Biochemist: The target is the divalent-cation tolerance protein CutA from unclassified Candidatus Micrarchaeota.

Target sequence: MLLIFSTFPSKKEAEAPAENAVKKGLAKCANIFPCSSIYKWKGKIQNEKEWVLELKASEKKYAEIESLLLKSHPYELPAIYAIKAERISGKFNAWIRD

Starting antibody Fv: VH: QVQLVQSGAEVKKPGSSVKVSCKASGYSLSTDLLHWVRQAPGQGLEWIGWIFALFDFTEYNEKFKGKATITADESTNTAYMELSSLRSEDTAVYYCARELNKKGLRYWGQGTLVTVSS VL: DIQMTQSPSTLSASVGDRVTITCRSSQSLYHKRRINRLEWYQQKPGKAPKLLIYKISNLASGVPARFSGSGSGTEFTLTISSLQPDDFATYYCFQTYSKPFTFGQGTKVEVK

Predicted complex (target, then binder):
């Protein structure tokens, strides 16, 4: 199972690809949560509110999910990355891989 | 050579529906966003929505939610827009247009005139 | 919704004139991380629109160099440095910064 992450400037903009990914079976579920983002931009530290999209999907779906996010994303250089789950409860893993 | 060819003009009665087609050639429809734009007679342009056909991912101008339904058939490389519950103010030329890698609407169909009259 | 207002609505000009069309947005189209998507289109009667400029100032492929775009924030300009006979048409600005995407009402450039 992968946790696939991308950050968005608003909740609505995270919700659109999340709903599509779940509806089309690219991901089994999505979590959306606010965060504070701290980063350097043109030499200055930024502190902004963003929305994290976390998609739960099988490993074989990564390329399709990345394409969905890249093509529709409001940012010029969006953050998109994945983390592999090391341990997963059996019923949940079966559902993700279904 | 990239081309978008739309279905022919339609004359419809109020309350009916119409389905406009947009057939792509020279590229796969599924690779880019395809937009729909309308122009009422003597008026400006108005954005309806788009589809990312690979994932059947659509976004609509709220004004057209419930009025327009955008779909695609990858096997025929053709997109569709259906307009329901037609009224006289739906009379317009309807265009499909391909967005190329966030660089604007580069390729346009020839337009389809939909006339709604009693 | 972001309203786009063009000026003038109609412009009379002669071949060789420098033509300037202005587009004003009801709110800023700038964010440091967002794609700044302000586009210009040309349309002739009975034909589909043609892309001229994308991302405020980038000339689309195959568009003559006499066309240029500029602006920032809420005010954007399309300039034709020396008007040609082929340039008599209606021009639209278009924002894809935020949904719903919106066009300006158009500027008709006609023979003086």
């Amino acid at each position: 199972m992968l946790l696939i992450f991308s950050t968005f400037p608003s909740k609505k903009e995270a919700e659109a690809p999340a709903e599509n990914a779940v509806k089309k079976g690219l991901a089994k579920c999505a979590n959306i949560f606010p965060c504070s983002s701290i980063y350097k931009w043109k030499g200055k530290i930024q502190n902004e509110k963003e929305w994290v999209l976390e998609l739960k999907a099988s490993e074989k779906k990564y390329a399709e999910i990345e394409s969905l996010l890249l093509k529709s994303h409001p940012y010029e250089l969006p953050a998109i990355y994945a983390i592999k789950a090391e341990r997963i409860s059996g019923k949940f893993n079966a559902w993700i891989r279904d | 050579q990239v081309q978008l060819v739309q279905s022919g003009a339609e004359v419809k009665k109020p309350g009916s529906s119409v389905k406009v087609s947009c057939k792509a050639s020279g590229y796969s429809l599924s690779t880019d966003l395809l937009h729909w734009v309308r122009q009422a007679p003597g008026q400006g342009l108005e954005w309806i929505g788009w589809i990312f056909a690979l994932f059947d991912f659509t976004e609509y101008n709220e004004k057209f939610k419930g009025k327009a339904t955008i779909t695609a058939d990858e096997s025929t490389n053709t997109a569709y827009m259906e307009l329901s519950s037609l009224r006289s103010e739906d009379t317009a030329v309807y265009y499909c247009a391909r967005e190329l890698n966030k660089k604007g609407l580069r390729y346009w169909g020839q337009g389809t005139l939909v006339t709604v009259s009693s | 919704d972001i309203q786009m207002t063009q000026s003038p609505s109609t412009l009379s000009a002669s071949v060789g004139d420098r033509v300037t069309i202005t587009c004003r947005s009801s709110q800023s189209l700038y964010h440091k991380r967002r794609i700044n998507r302000l586009e210009w289109y040309q349309q002739k009667p009975g034909k589909a629109p043609k892309l001229l400029i994308y991302k405020i100032s980038n000339l689309a492929s195959g568009v003559p160099a006499r066309f240029s775009g500029s602006g920032s924030g809420t005010e954007f300009t399309l300039t034709i440095s020396s008007l040609q006979p082929d340039d008599f048409a209606t021009y639209y600005c278009f924002q894809t910064y935020s949904k719903p995407f919106t066009f300006g009402q158009g500027t008709k450039v006609e023979v003086k």

How does the antibody sit?

Structural biologist: All structures and binding effects here are computed, not measured. Numbering is sequential along each chain; HC and LC mark the antibody's heavy and light chains, and unmarked residues are the target's.

HC Phe52, Phe55 and Phe57, in CDR-H2, cover a helical surface around Leu68, while HC Thr31, Asp32, Asn101 and Lys102 make polar contacts with Lys71. CDR-L1 reaches Tyr39, Trp41, the loop from Pro74 to Glu76, and nearby glutamates.

Biochemist: HC Phe57 lies against Ala16, Pro17, Asn20, Leu68 and Ser72. What does HC F57L do?

Structural biologist: Computed binding goes down sharply. Leucine keeps Asn20 and Leu68 and reaches Lys24, but leaves Ala16, Pro17 and Ser72, and HC Phe55 loses its backbone hydrogen bond to Asn20. Spanning this patch probably takes a broad ring.

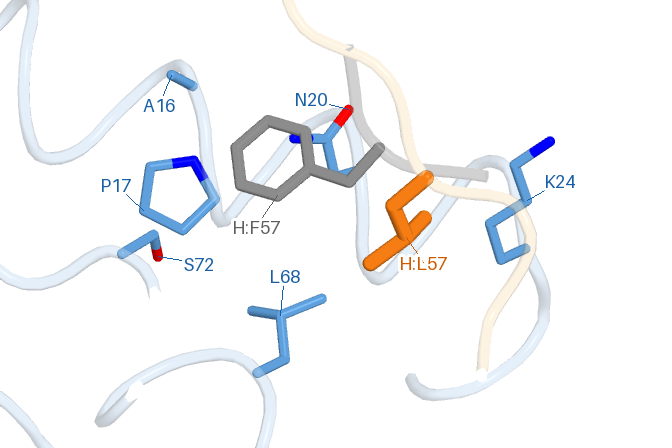
HC F57L is shown near Ala16, Pro17 and Leu68, with the old side chain gray, the new one orange and target residues blue. Throughout, dashed lines are the polar contacts of just the one model drawn; the text goes by what most predictions agree on, which may be fewer bonds.

Biochemist: LC Arg34 touches Pro9 and forms a salt bridge with Glu13. What about LC R34I?

Structural biologist: It comes out ahead in the prediction and becomes the baseline. Isoleucine nestles against Pro9, Pro74 and Tyr75. LC Lys99 takes over Glu13, and LC Arg37 engages Glu76 and the Pro74 backbone. Nonpolar packing and these new pairings seem to outweigh the losses, which include the backbone bond from LC Ile35 to Pro74.

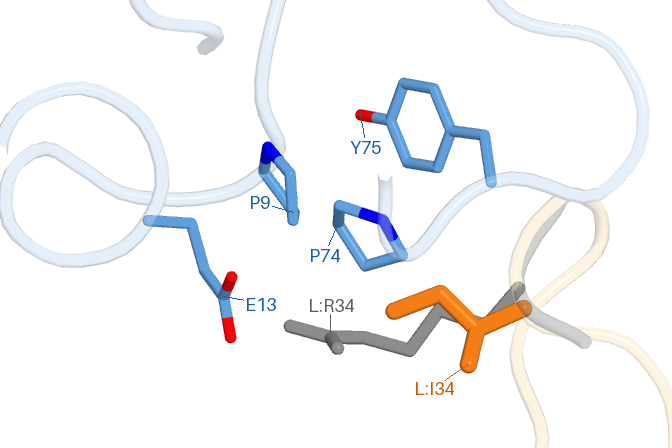
LC R34I is shown with target Pro9, Glu13, Pro74 and Tyr75.

Biochemist: With LC Lys99 now paired to Glu13, how does LC K99R fare?

Structural biologist: It is predicted to weaken binding greatly. Arginine keeps the salt bridge, HC Asp56 gains one to Lys24, and HC Phe55 loses its bond to Asn20. Those changes don't readily explain so large a drop.

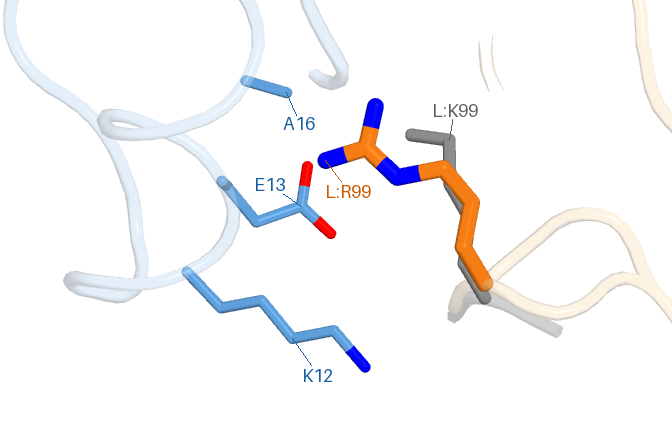
LC K99R appears beside target Lys12, Glu13 and Ala16.

Biochemist: HC Asn101 only grazes Lys71 in this baseline. And HC N101E?

Structural biologist: Computed binding hardly moves, so asparagine stays. Glutamate also just brushes Lys71, forming no salt bridge despite the opposite charges.

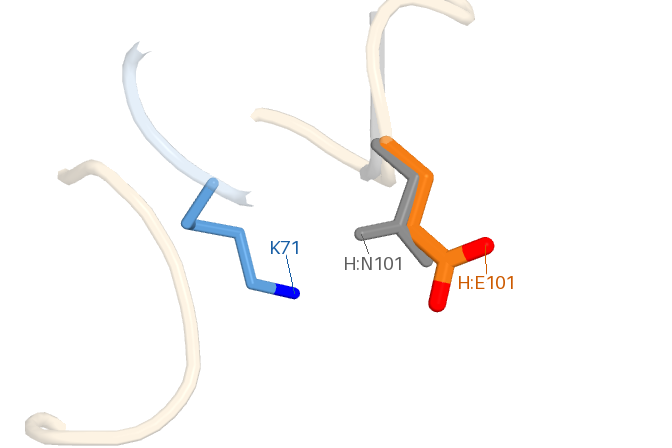
HC N101E is drawn with target Lys71.

Biochemist: LC Arg33 pairs with Glu50, rests on Tyr75 and bonds backbone to backbone with Glu76. What happens with LC R33K?

Structural biologist: This substitution is predicted to strengthen binding and joins the baseline. Lysine keeps those contacts and adds Tyr39, while HC Asp56 gains a salt bridge to Lys24. The slimmer cation may fit better between the tyrosines.

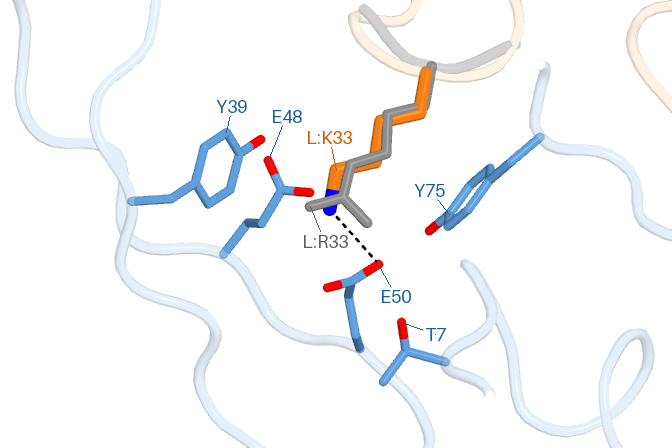
LC R33K is shown among target Tyr39, Glu48, Glu50 and Tyr75.

Biochemist: HC Thr31 makes a backbone hydrogen bond to Lys71, and LC Ile35 leans on Glu76. What of HC T31N/LC I35L?

Structural biologist: The pair comes out about level in the prediction and isn't kept. Both contacts persist, though LC Ile34 slips away from Pro9 and Pro74. A backbone bond plausibly cares little about its side chain, and leucine resembles isoleucine.

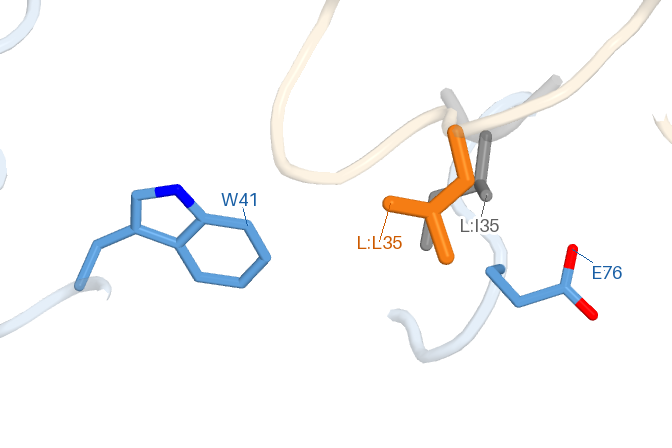
LC I35L appears with target Trp41 and Glu76.

Biochemist: HC Phe57 still covers Ala16, Pro17, Asn20, Leu68 and Ser72. How about HC F57Y?

Structural biologist: It is predicted to be tolerated, without gain, so phenylalanine remains. Tyrosine covers the same residues. Set beside the leucine mutant, this suggests that the ring matters and the hydroxyl adds little.

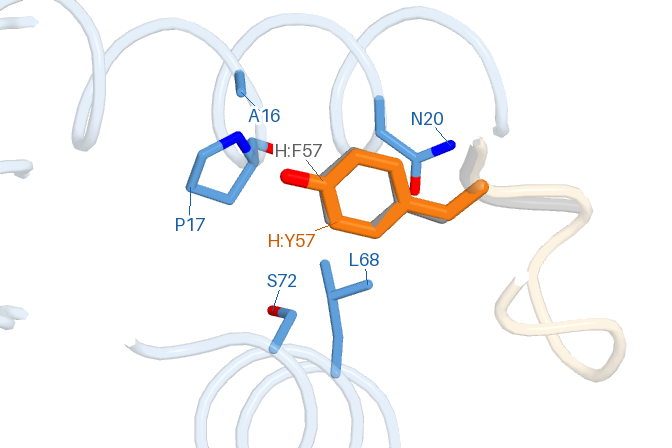
HC F57Y is drawn against target Ala16, Pro17, Asn20, Leu68 and Ser72.

Biochemist: HC Leu54 has only a glancing contact with Ser67. What does HC L54F give?

Structural biologist: That mutant comes out behind in the prediction. Phenylalanine merely skims Glu64, apparently finding no pocket, but the contacts don't account for the penalty.

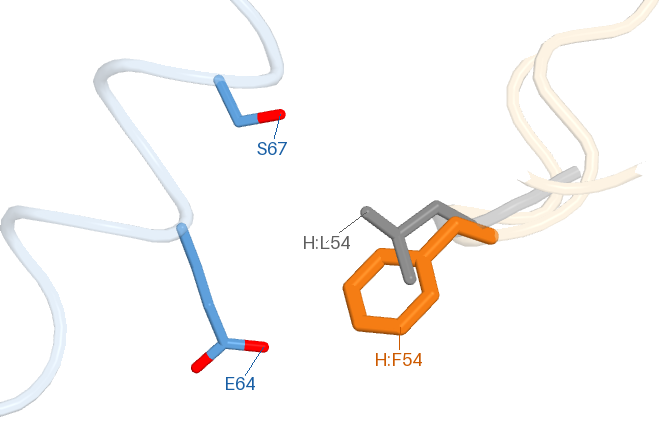
HC L54F is shown near target Glu64 and Ser67.

Biochemist: HC Phe55 sits on Leu26, Glu64, Ser67 and Leu68, with a backbone bond to Asn20. And HC F55L?

Structural biologist: Computed binding is essentially unchanged, and the baseline stands. Leucine loses Ser67 and the Asn20 bond but holds the rest, while HC Phe57 shifts from Ala16 and Ser72 toward Ala21 and Lys24. A smaller hydrophobic side chain seems sufficient here.

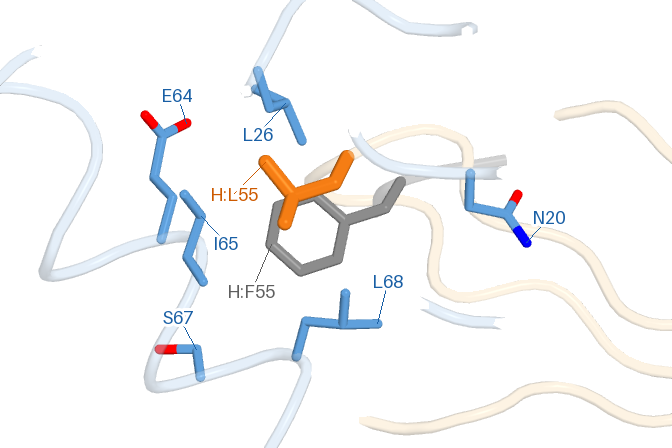
HC F55L appears among target Asn20, Leu26, Glu64, Ser67 and Leu68.

Biochemist: LC Lys99 still pairs with Glu13. What does LC K99R do on the present baseline?

Structural biologist: Again it is predicted to impair binding. The Glu13 bridge survives, LC Tyr30 gains contact with Trp41, and HC Asp56 loses its bridge to Lys24. Lysine is preferred in both backgrounds, so charge alone seems insufficient, though the reason is unclear.

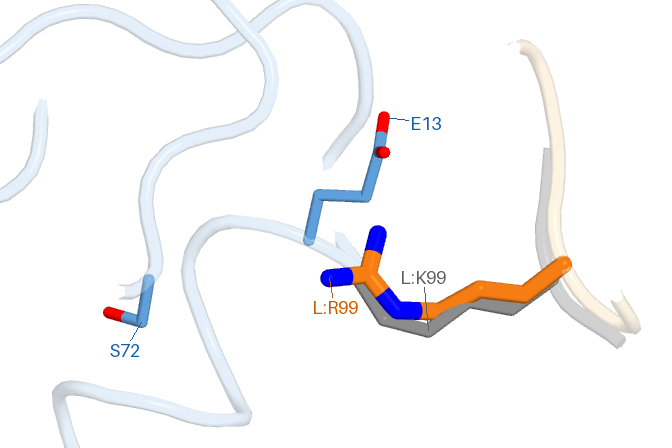
LC K99R is drawn with target Glu13 and Ser72.

Biochemist: HC Lys102 hydrogen-bonds to the backbone of Leu70 and His73. What about HC K102N?

Structural biologist: Computed binding goes down. Asparagine loses both bonds and scarcely reaches Glu76. Lysine's length and charge probably suit the backbone carbonyls exposed at this helix end.

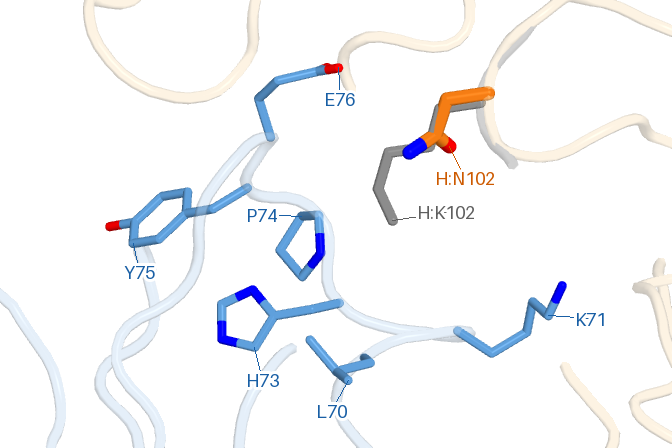
HC K102N is shown near target Leu70, His73 and Glu76.

Biochemist: LC Lys33 contacts Tyr39, Tyr75, Glu50 and the Glu76 backbone. How does LC K33G compare?

Structural biologist: It is predicted to be damaging. Only the backbone bond remains. Losing the packing and salt bridge is the likely cost, and glycine may also loosen the loop.

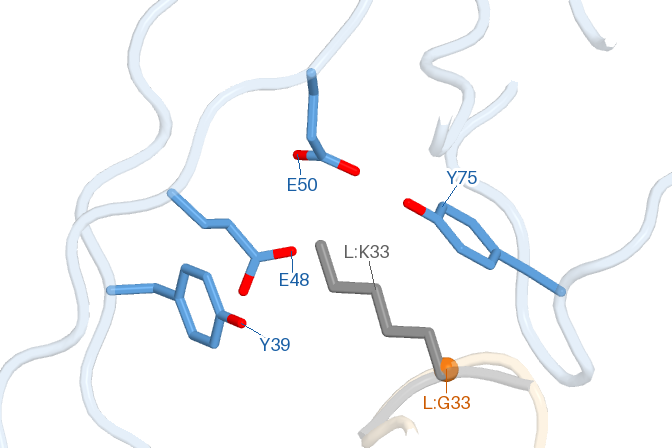
LC K33G appears with target Tyr39, Glu48, Glu50 and Tyr75.

Biochemist: On the other chain, HC Leu33 lightly touches Lys71. And HC L33I?

Structural biologist: The prediction is about even, so leucine stays. Isoleucine brushes Lys71 and Ser72; both isomers appear peripheral to the interface.

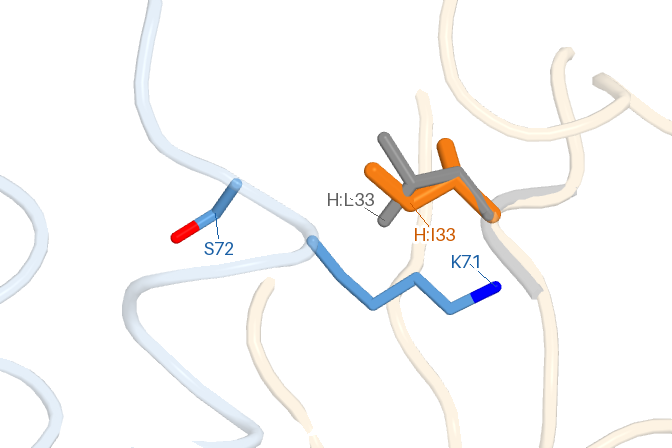
HC L33I is drawn beside target Lys71 and Ser72.

Biochemist: HC Leu54 grazes Ser67. LC Lys32 lies against Tyr39, Trp41 and Gln46, hydrogen-bonds to Gln46 and pairs with Glu48. What does HC L54K/LC K32P do?

Structural biologist: Together they are predicted to improve binding, and both enter the baseline. HC Lys54 still only grazes Ser67. LC Pro32 keeps the packing without the polar bonds, while contacts from HC Asp56 to Lys24 and LC Ile34 to Pro74 loosen. Proline may stiffen the loop, and lysine may suit an exposed position, but neither can be credited alone.

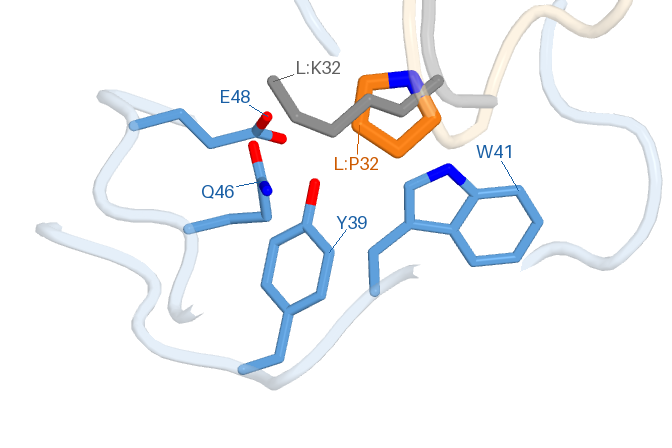
LC K32P is shown with target Tyr39, Trp41, Gln46 and Glu48.

Biochemist: HC Asp56 now just skirts Asn20 and Lys24, and LC Pro32 rests on Tyr39, Trp41 and Gln46. What about HC D56T/LC P32L?

Structural biologist: This mutant falls behind in the prediction. Threonine gains a backbone hydrogen bond to Asn20, while leucine keeps Trp41 and Gln46 but loses Tyr39. That loss, or greater loop flexibility, could be responsible, though the two substitutions can't be separated.

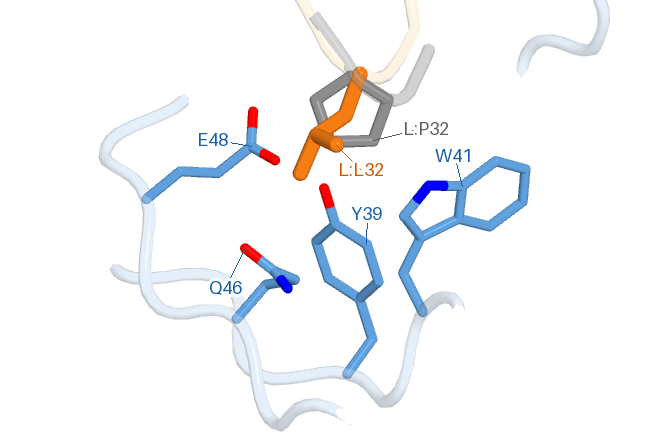
LC P32L appears near target Tyr39, Trp41, Gln46 and Glu48.

Biochemist: Which design is best overall?

Structural biologist: The one carrying HC L54K and LC K32P/R33K/R34I. It comes out far ahead of the start in the prediction, with a confidently modelled interface.

Its sequence: VH: QVQLVQSGAEVKKPGSSVKVSCKASGYSLSTDLLHWVRQAPGQGLEWIGWIFAKFDFTEYNEKFKGKATITADESTNTAYMELSSLRSEDTAVYYCARELNKKGLRYWGQGTLVTVSS VL: DIQMTQSPSTLSASVGDRVTITCRSSQSLYHPKIINRLEWYQQKPGKAPKLLIYKISNLASGVPARFSGSGSGTEFTLTISSLQPDDFATYYCFQTYSKPFTFGQGTKVEVK

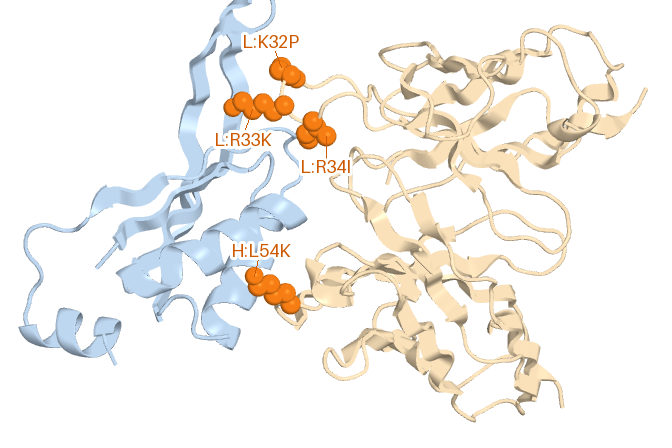
The final complex shows the target in pale blue, the antibody in pale orange and the side chains that differ from the start as orange spheres.

Biochemist: So what does this target want from a binder?

Structural biologist: The predictions favor hydrophobic cover around Leu68: an aromatic ring at HC 57 and phenylalanine or leucine at HC 55, alongside HC Phe52. Nearby, HC Asp32 pairs with Lys71, and HC Lys102 reaches the backbone at the helix end.

In CDR-L1, they favor lysine at LC 33, against Tyr39, Tyr75 and Glu50, and nonpolar isoleucine at LC 34, against Pro9 and Tyr75. LC Pro32 is favored in combination with HC Lys54. Cations meet the surrounding acids: LC Lys99 at Glu13, and LC Arg37 and LC Lys55 at Glu76.

They argue against leucine at HC 57, shortening HC Lys102 or LC Lys33, phenylalanine at HC 54, and the HC D56T/LC P32L pair. Nor should arginine be treated as interchangeable with lysine: at both LC 33 and LC 99, lysine gives better computed binding.